# Fitting a nanobody to the strands of ribosomal protein bL21

The surface this nanobody covers is a patch of beta strands and short loops on bL21, a protein of the bacterial large ribosomal subunit. The nanobody's CDR1 rests on a tyrosine, CDR2 covers a leucine flanked by polar residues, and CDR3 runs along a strand.

The target sequence is: MSKEYAVINAGSKQYVVSQGDILRIETVGKEKGEEITFTPIAIKNGDLLVTDKEVLKDKSVKGTVVRNGRAKKIVVFKMKRRKDERKKRGHRQNFTEVKITGIA

The starting nanobody is: QVKLEESGGGLVQAGRSLRLSCAASEHLSSFLLMGWFRQAPGKERESVAVIVTEDGITSYADSVKGRFTISRDNAKKTLYLQMNSLKPEDTAVYYCAAWPRRPGRESSWGQGTQVTVSS

A model of the two together, with the target as the first chain:
């Protein structure tokens, strides 16, 4: 792991990322190969830790959409009746897979 | 499942001090970063203080530098925020946050503790 990393907002969640990382985030409505820009909330590079929003507004984290997909949802049931199980289950969440290409 | 629980908030007069605590359900070394964030009514959540667990490097918002100190007690799995010389503009809900060492994993957040500073 390089010493440089950032904390980004992606959808409703926040992630620690470095250049080259691949992460799954909530669907963002972009196609494979498109660039996505994240606003960092922290950047660490060596002994320097930047969290000041005025400094961070001039920074960005770049990523490229690798693919979009649907995750499998694993559901654990304690119910005795199979019919009830089928009505409530099978939902899968969409995601976007992004490769982090740089922290600027 | 990481659980973070804040405590120590309350109503306090300007110029006084409070210490916030954030109890974690696991050892603090399991996180890469921890920090305190706050959100005042009608404003976006902003960082207050962040600490890198491995080397102890910290960063503070300009508005709190010299007044607030982030610290930790690894034996108690607890992160602290010492808030001195409190001002009415420090009034907010304060959240503890932690980021796991594994890249690409999401942060954990506490439920928040209210700090109200009266004139």
């Amino acid at each position: 792991m390089s010493k440089e990393y950032a904390v980004i907002n992606a959808g409703s969640k926040q992630y620690v990322v470095s250049q080259g990382d691949i992460l799954r985030i909530e669907t963002v409505g972009k196609e494979k190969g498109e660039e996505i820009t994240f606003t960092p909330i922290a950047i660490k590079n060596g002994d320097l830790l930047v969290t000041d929003k005025e400094v961070l507004k001039d920074k960005s984290v770049k990523g490229t959409v690798v693919r979009n997909g649907r995750a499998k949802k694993i559901v654990v049931f304690k119910m005795k009746r199979r019919k009830d199980e089928r009505k409530k289950r099978g939902h899968r969440q969409n995601f976007t897979e992004v490769k982090i290409t740089g922290i600027a | 499942q990481v659980k973070l629980e804040e405590s120590g908030g309350g109503l306090v007069q300007a110029g006084r001090s409070l210490r916030l605590s954030c109890a974690a359900s696991e050892h603090l070394s399991s996180f890469l970063l921890m920090g305190w964030f706050r959100q005042a009514p009608g404003k976006e959540r902003e960082s207050v203080a962040v600490i890198v667990t491995e080397d102890g490097i910290t960063s503070y918002a300009d508005s709190v530098k010299g007044r607030f100190t982030i610290s930790r007690d690894n034996a108690k799995k607890t992160l602290y925020l010492q808030m001195n010389s409190l001002k009415p503009e420090d009034t907010a809900v304060y959240y503890c946050a932690a980021w796991p060492r594994r890249p690409g994993r999401e942060s954990s957040w506490g439920q928040g503790t209210q700090v109200t500073v009266s004139s």

Numbering is sequential along each chain, not by an antibody scheme. All structures and binding effects here are computed, and none has been checked by experiment. Each design mutates the current lead, initially the starting nanobody, and is compared with it.

## The CDR3 strand and its neighbors

What does G104Y+S107D do? The binder's Gly104 and Ser107 make backbone hydrogen bonds to the target's Val16 and Gln14, respectively, and the serine adds another hydrogen bond to Gln14. The pair is computed to be unfavorable. No reliable binding pose emerges, perhaps because bulk or charge disturbs the backbone pairing.

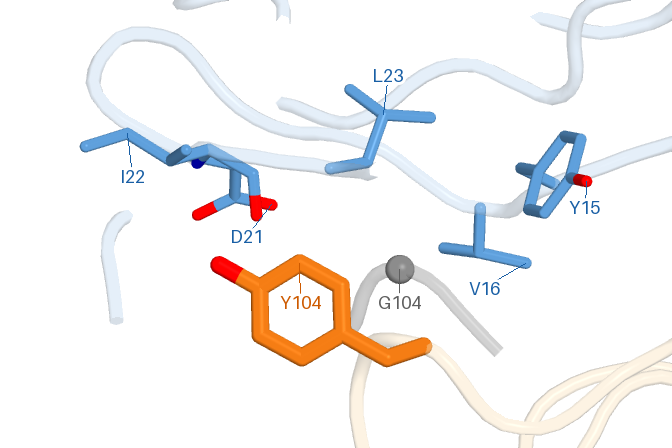
G104Y laid onto the earlier pose near target Tyr15, Val16 and Leu23, with the old side chain gray, the new one orange and target residues blue. Only one of the repeated predictions is pictured each time, with dashes for its possible hydrogen bonds; some don't hold up in repeat predictions, and the text doesn't count them.

How does L33E+E106P fare? Leu33 in CDR1 lies against the target's Tyr5, while Glu106 in CDR3 touches its Tyr15 and forms a salt bridge with its Lys13. This design comes out behind in the prediction. Its placement is uncertain, and either mutation could be responsible.

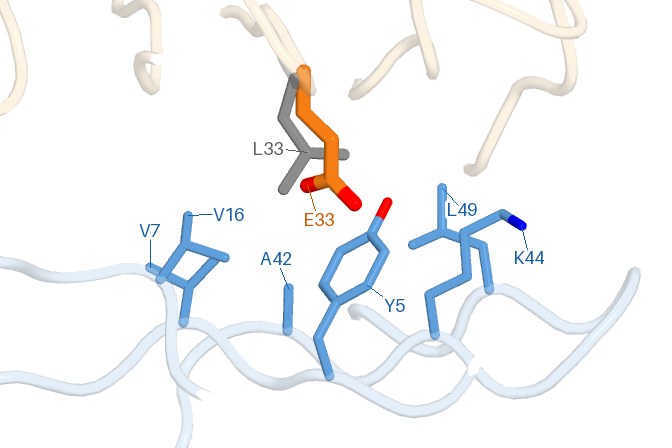
L33E laid onto the earlier pose, among target Tyr5, Val7 and Ala42.

What about L33I+V52L? Leu33 meets the target's Tyr5, and Val52 in CDR2 sits against its Lys44 and Leu49. The variant underperforms in silico. The model cannot place it with confidence, and since both swaps stay hydrophobic, side-chain shape may be the issue.

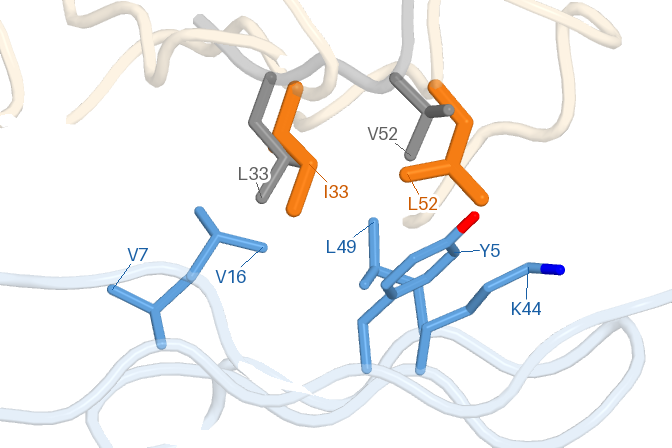
L33I and V52L with target Tyr5, Lys44 and Leu49.

Where does I57M+S107P land? Ile57 in CDR2 leans on the target's Asp47 and Leu49, and Ser107 bonds to its Gln14. The result is inferior by the score. There is no dependable pose to inspect, but proline lacks an amide hydrogen and could break the backbone pairing at 107.

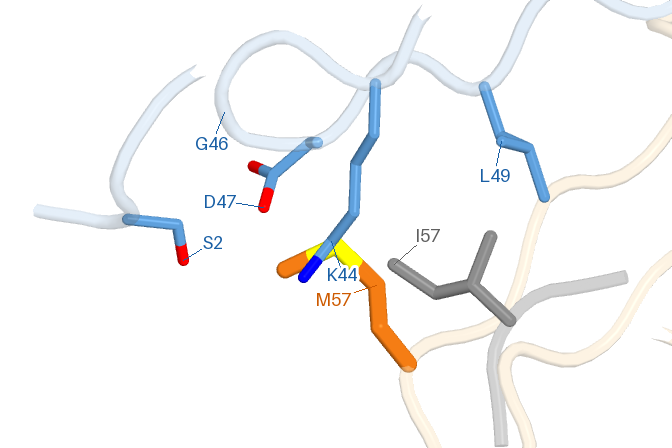
I57M beside target Lys44, Asp47 and Leu49.

And S59A+S107T? Ser59 in CDR2 touches the target's Leu49 and hydrogen-bonds to its Thr51, while Ser107 holds its Gln14. The combination is predicted to be deleterious, so the starting nanobody remains the current lead. The pose is again unresolved, and the missing hydroxyl at 59 or the added branch at 107 might be why.

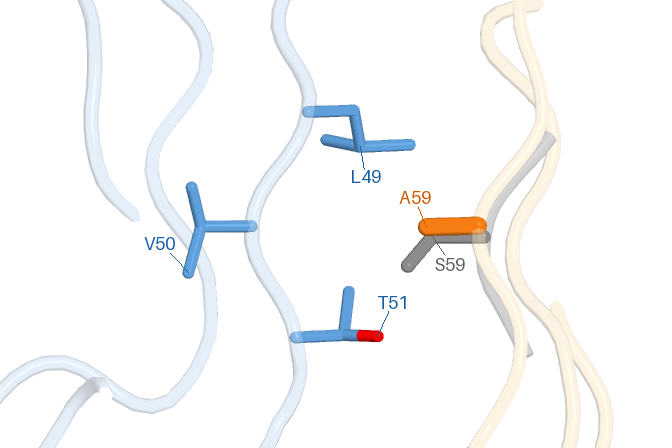
S59A next to target Leu49 and Thr51.

## The hydrophobic patch and the CDR2 side

What comes of L33M+W99F? Leu33 contacts the target's Tyr5, and Trp99 in CDR3 covers its Val7 and Val16. The design outperforms the start in silico and becomes the current lead. Met33 keeps Tyr5 and reaches the target's Ala42, while Phe99 touches Val7 and the target's Ile41. The binder's Glu46 also gains a salt bridge to target Lys53. A flexible chain and a smaller ring may fit this patch more closely, though their contributions cannot be separated.

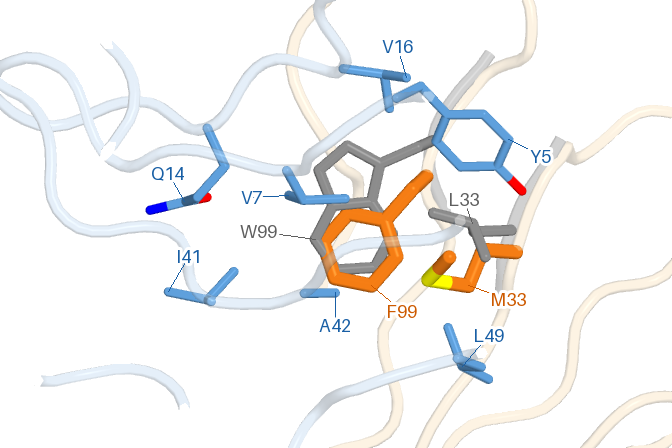
L33M and W99F over target Tyr5, Val7, Ile41 and Ala42.

What is the effect of I57F alone? Ile57 lies against the target's Asp47 and Leu49. The mutation is computed to be unfavorable. Phe57 keeps Asp47 and meets the target's Lys44 but leaves Leu49, which suggests that the ring gives up a useful hydrophobic contact.

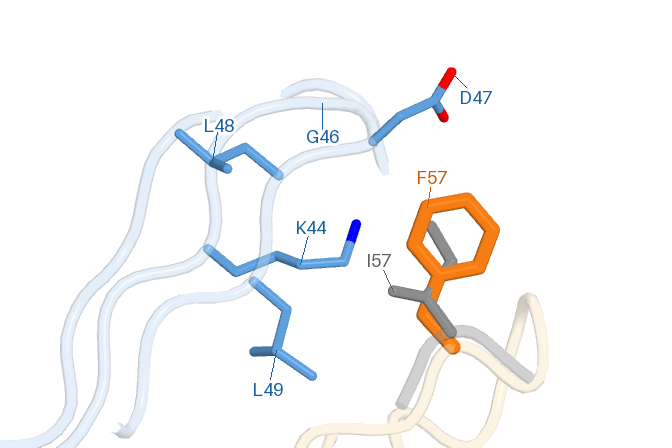
I57F near target Lys44, Asp47 and Leu49.

How about V52K+G104Y? Val52 rests on the target's Lys44 and Leu49, while Gly104 now only grazes its Tyr15 and Val16. This pair comes out far behind in the prediction. No trustworthy pose appears. The new lysine may repel Lys44, and the tyrosine may crowd the strand.

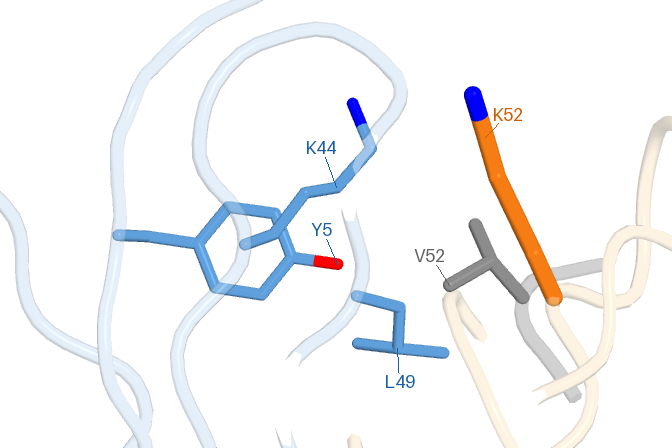
V52K with target Tyr5, Lys44 and Leu49.

## Along CDR3

What happens with P103V+E106P? In the current lead, Pro103 brushes the target's Val16 and Asp21, and Glu106 lies against its Lys13. The design is superior by the score, and both mutations carry forward. Val103 settles on Asp21, Pro106 contacts Lys13 and the target's Tyr15, and Ser107 now packs against Gln14, although the Glu46 salt bridge disappears. Moving the proline may shape the loop to follow the target. This also shifts suspicion toward L33E in the earlier design containing E106P.

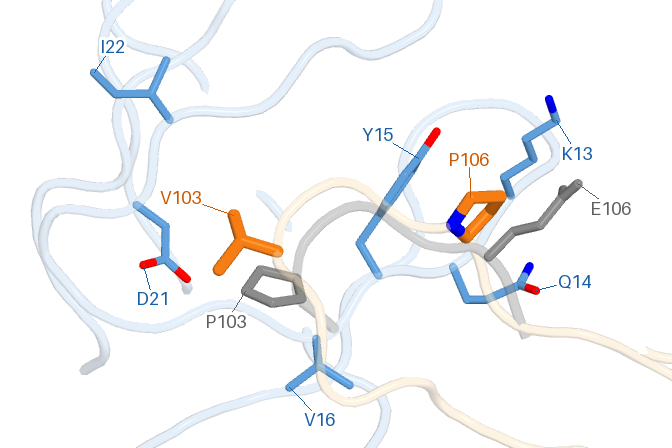
P103V and E106P along target Lys13, Tyr15 and Asp21.

Where does R105Y+P106E lead? Arg105 makes only glancing contact with the target's Gln14 and Tyr15, and Pro106 sits on its Lys13 and Tyr15. The variant underperforms in silico. Tyr105 stays peripheral, and Glu106 restores the salt bridge to Lys13. Elsewhere, Met33 regains Ala42 and Ile57 loses a contact with Lys44. Proline's rigidity may be worth more than the charge pair, but the arginine swap could also explain the result.

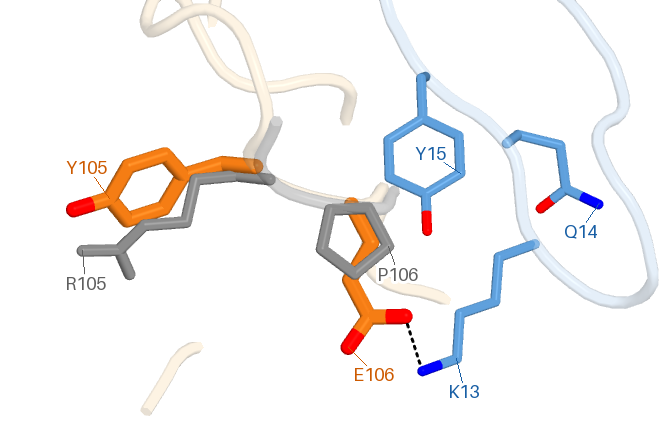
R105Y and P106E beside target Lys13, Gln14 and Tyr15.

What does V103E change? Val103 rests against the target's Asp21. The mutation is predicted to be deleterious. Glu103 keeps no stable contact with the target, plausibly because its negative charge is repelled by the aspartate.

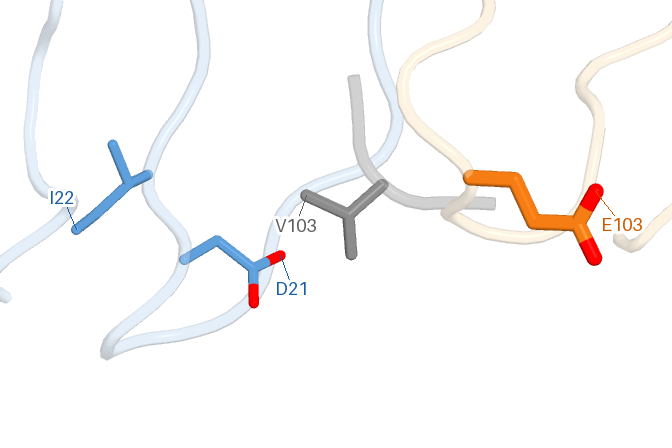
V103E near target Asp21 and Ile22.

How does G104A+R105S compare? Gly104 skims the target's Tyr15 and Leu23, and Arg105 skims its Gln14 and Tyr15. The pair is far inferior by the score. Yet Ala104 makes a backbone hydrogen bond to the target's Val16 and packs against Leu23, while Ser105 stays marginal. These contacts do not explain the drop.

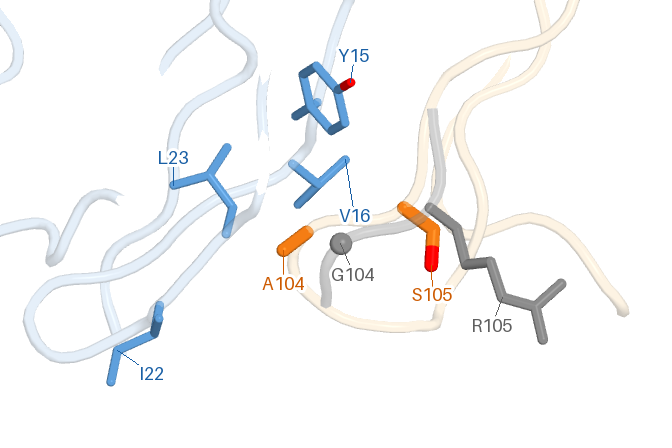
G104A and R105S with target Tyr15, Val16 and Leu23.

## CDR1 and CDR3 around the central strands

What follows from L32I? Leu32 in CDR1 touches the target's Tyr5 and Val16. The mutation is computed to be favorable and joins the current lead. Ile32 keeps the same partners, while Met33 picks up Ala42 and the binder's Val50 loses Leu49. Branching closer to the backbone may seat CDR1 better, though the contacts offer no clear reason.

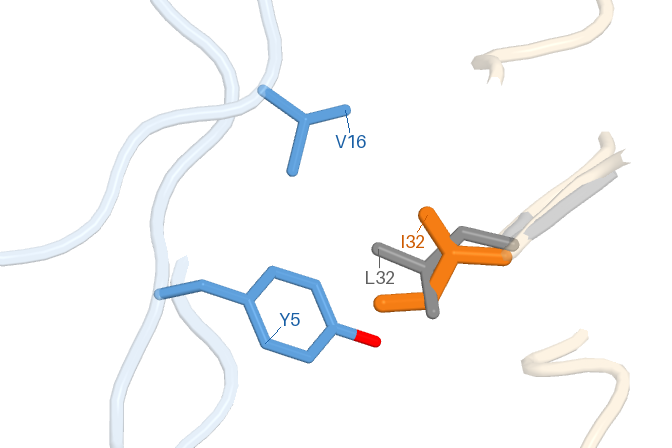
L32I against target Tyr5 and Val16.

What do we get from G104V+R105P? Gly104 lightly touches the target's Tyr15 and Leu23, as Arg105 does its Gln14 and Tyr15. The design is computed to be strongly unfavorable. Neither new residue holds a lasting contact. The loop may need a backbone shape that glycine allows and these stiffer residues resist.

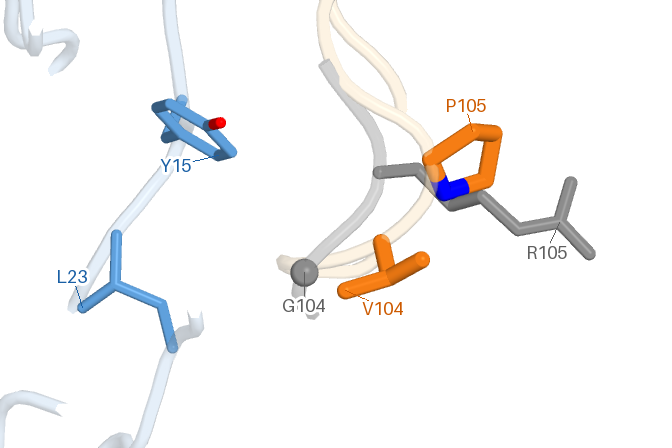
G104V and R105P near target Tyr15 and Leu23.

How does R105L+S107E do? Arg105 remains at the fringe of the target's Gln14 and Tyr15, while Ser107 both packs against Gln14 and hydrogen-bonds to it. This variant falls far behind in the prediction. It has no convincing pose. As with aspartate earlier, an acid at 107 may fit poorly, though losing the arginine could matter too.

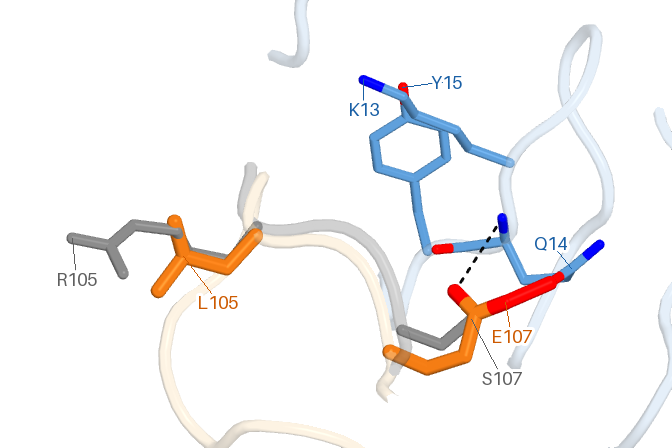
R105L and S107E beside target Lys13, Gln14 and Tyr15.

What about M34L+S107A? Met34 in CDR1 has no persistent target contact, and Ser107 engages the target's Gln14 through both backbone and side chain. The pair is predicted to be beneficial and becomes the current lead. Ala107 keeps the backbone bond and the packing, so the serine hydroxyl appears dispensable. Leu34 stays off the target, but its neighbor Met33 gains the target's Val7, possibly through a small adjustment of CDR1. Either mutation could account for the gain.

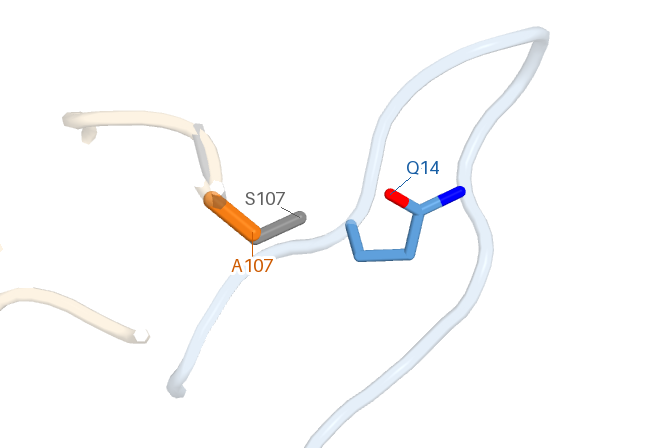
S107A next to target Gln14.

What is the effect of M33E? Met33 spans the target's Tyr5, Val7 and Ala42. The mutation underperforms by a wide margin in silico. The pose shifts, and Glu33 only brushes those residues and the target's Leu49. Burying a charge in this nonpolar patch is probably costly, which fits the earlier result with L33E.

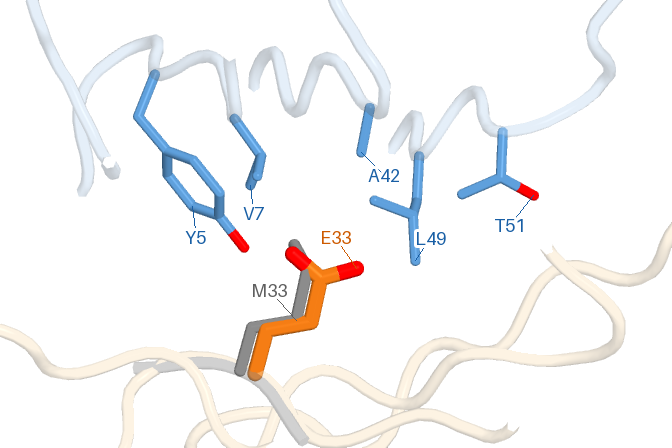
M33E among target Tyr5, Val7, Ala42 and Leu49.

## What bL21 asks of a binder

The best design overall carries L32I+L33M+M34L+W99F+P103V+E106P+S107A. It comes out far ahead of the start in the prediction, with a confidently modeled interface.

Its sequence is: QVKLEESGGGLVQAGRSLRLSCAASEHLSSFIMLGWFRQAPGKERESVAVIVTEDGITSYADSVKGRFTISRDNAKKTLYLQMNSLKPEDTAVYYCAAFPRRVGRPASWGQGTQVTVSS

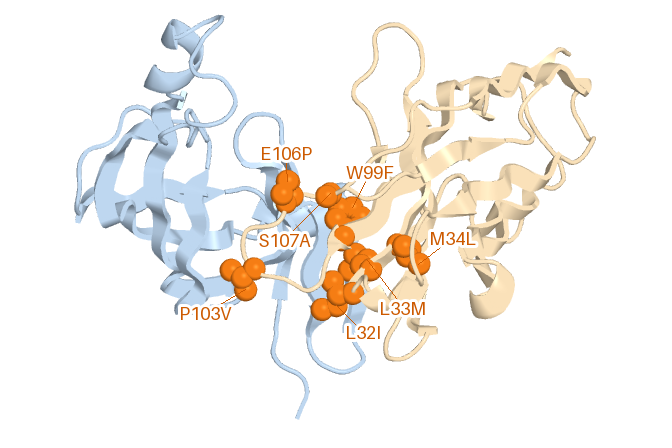
The final complex, with the target pale blue, the binder pale orange and side chains that differ from the start as orange spheres.

The predictions favor nonpolar side chains over the target's Tyr5, Val7, Val16 and Ala42, supplied here by the binder's Ile32, Met33 and Phe99. Shape seems to matter too, since isoleucine beats leucine at 32.

On the CDR2 side, they favor the original residues. Val52 and Ile57 cover the target's Leu49, Ser59 hydrogen-bonds to its Thr51, and Asp55, which was never varied, pairs with its Lys44.

In CDR3, the favored arrangement has uncharged Val103 against the target's Asp21, Pro106 on its Lys13 and Tyr15, and a small residue at 107 whose backbone bonds to its Gln14. Framework Trp109 also holds Gln14. Gly104 and Arg105 look worth keeping despite their light contacts, as every design that replaces either falls behind, though always with another mutation present.

The clearest things to avoid, by these predictions, are glutamate at 33 or 103 and phenylalanine at 57. Paired mutations also caution against lysine at 52 and anything larger than serine at 107.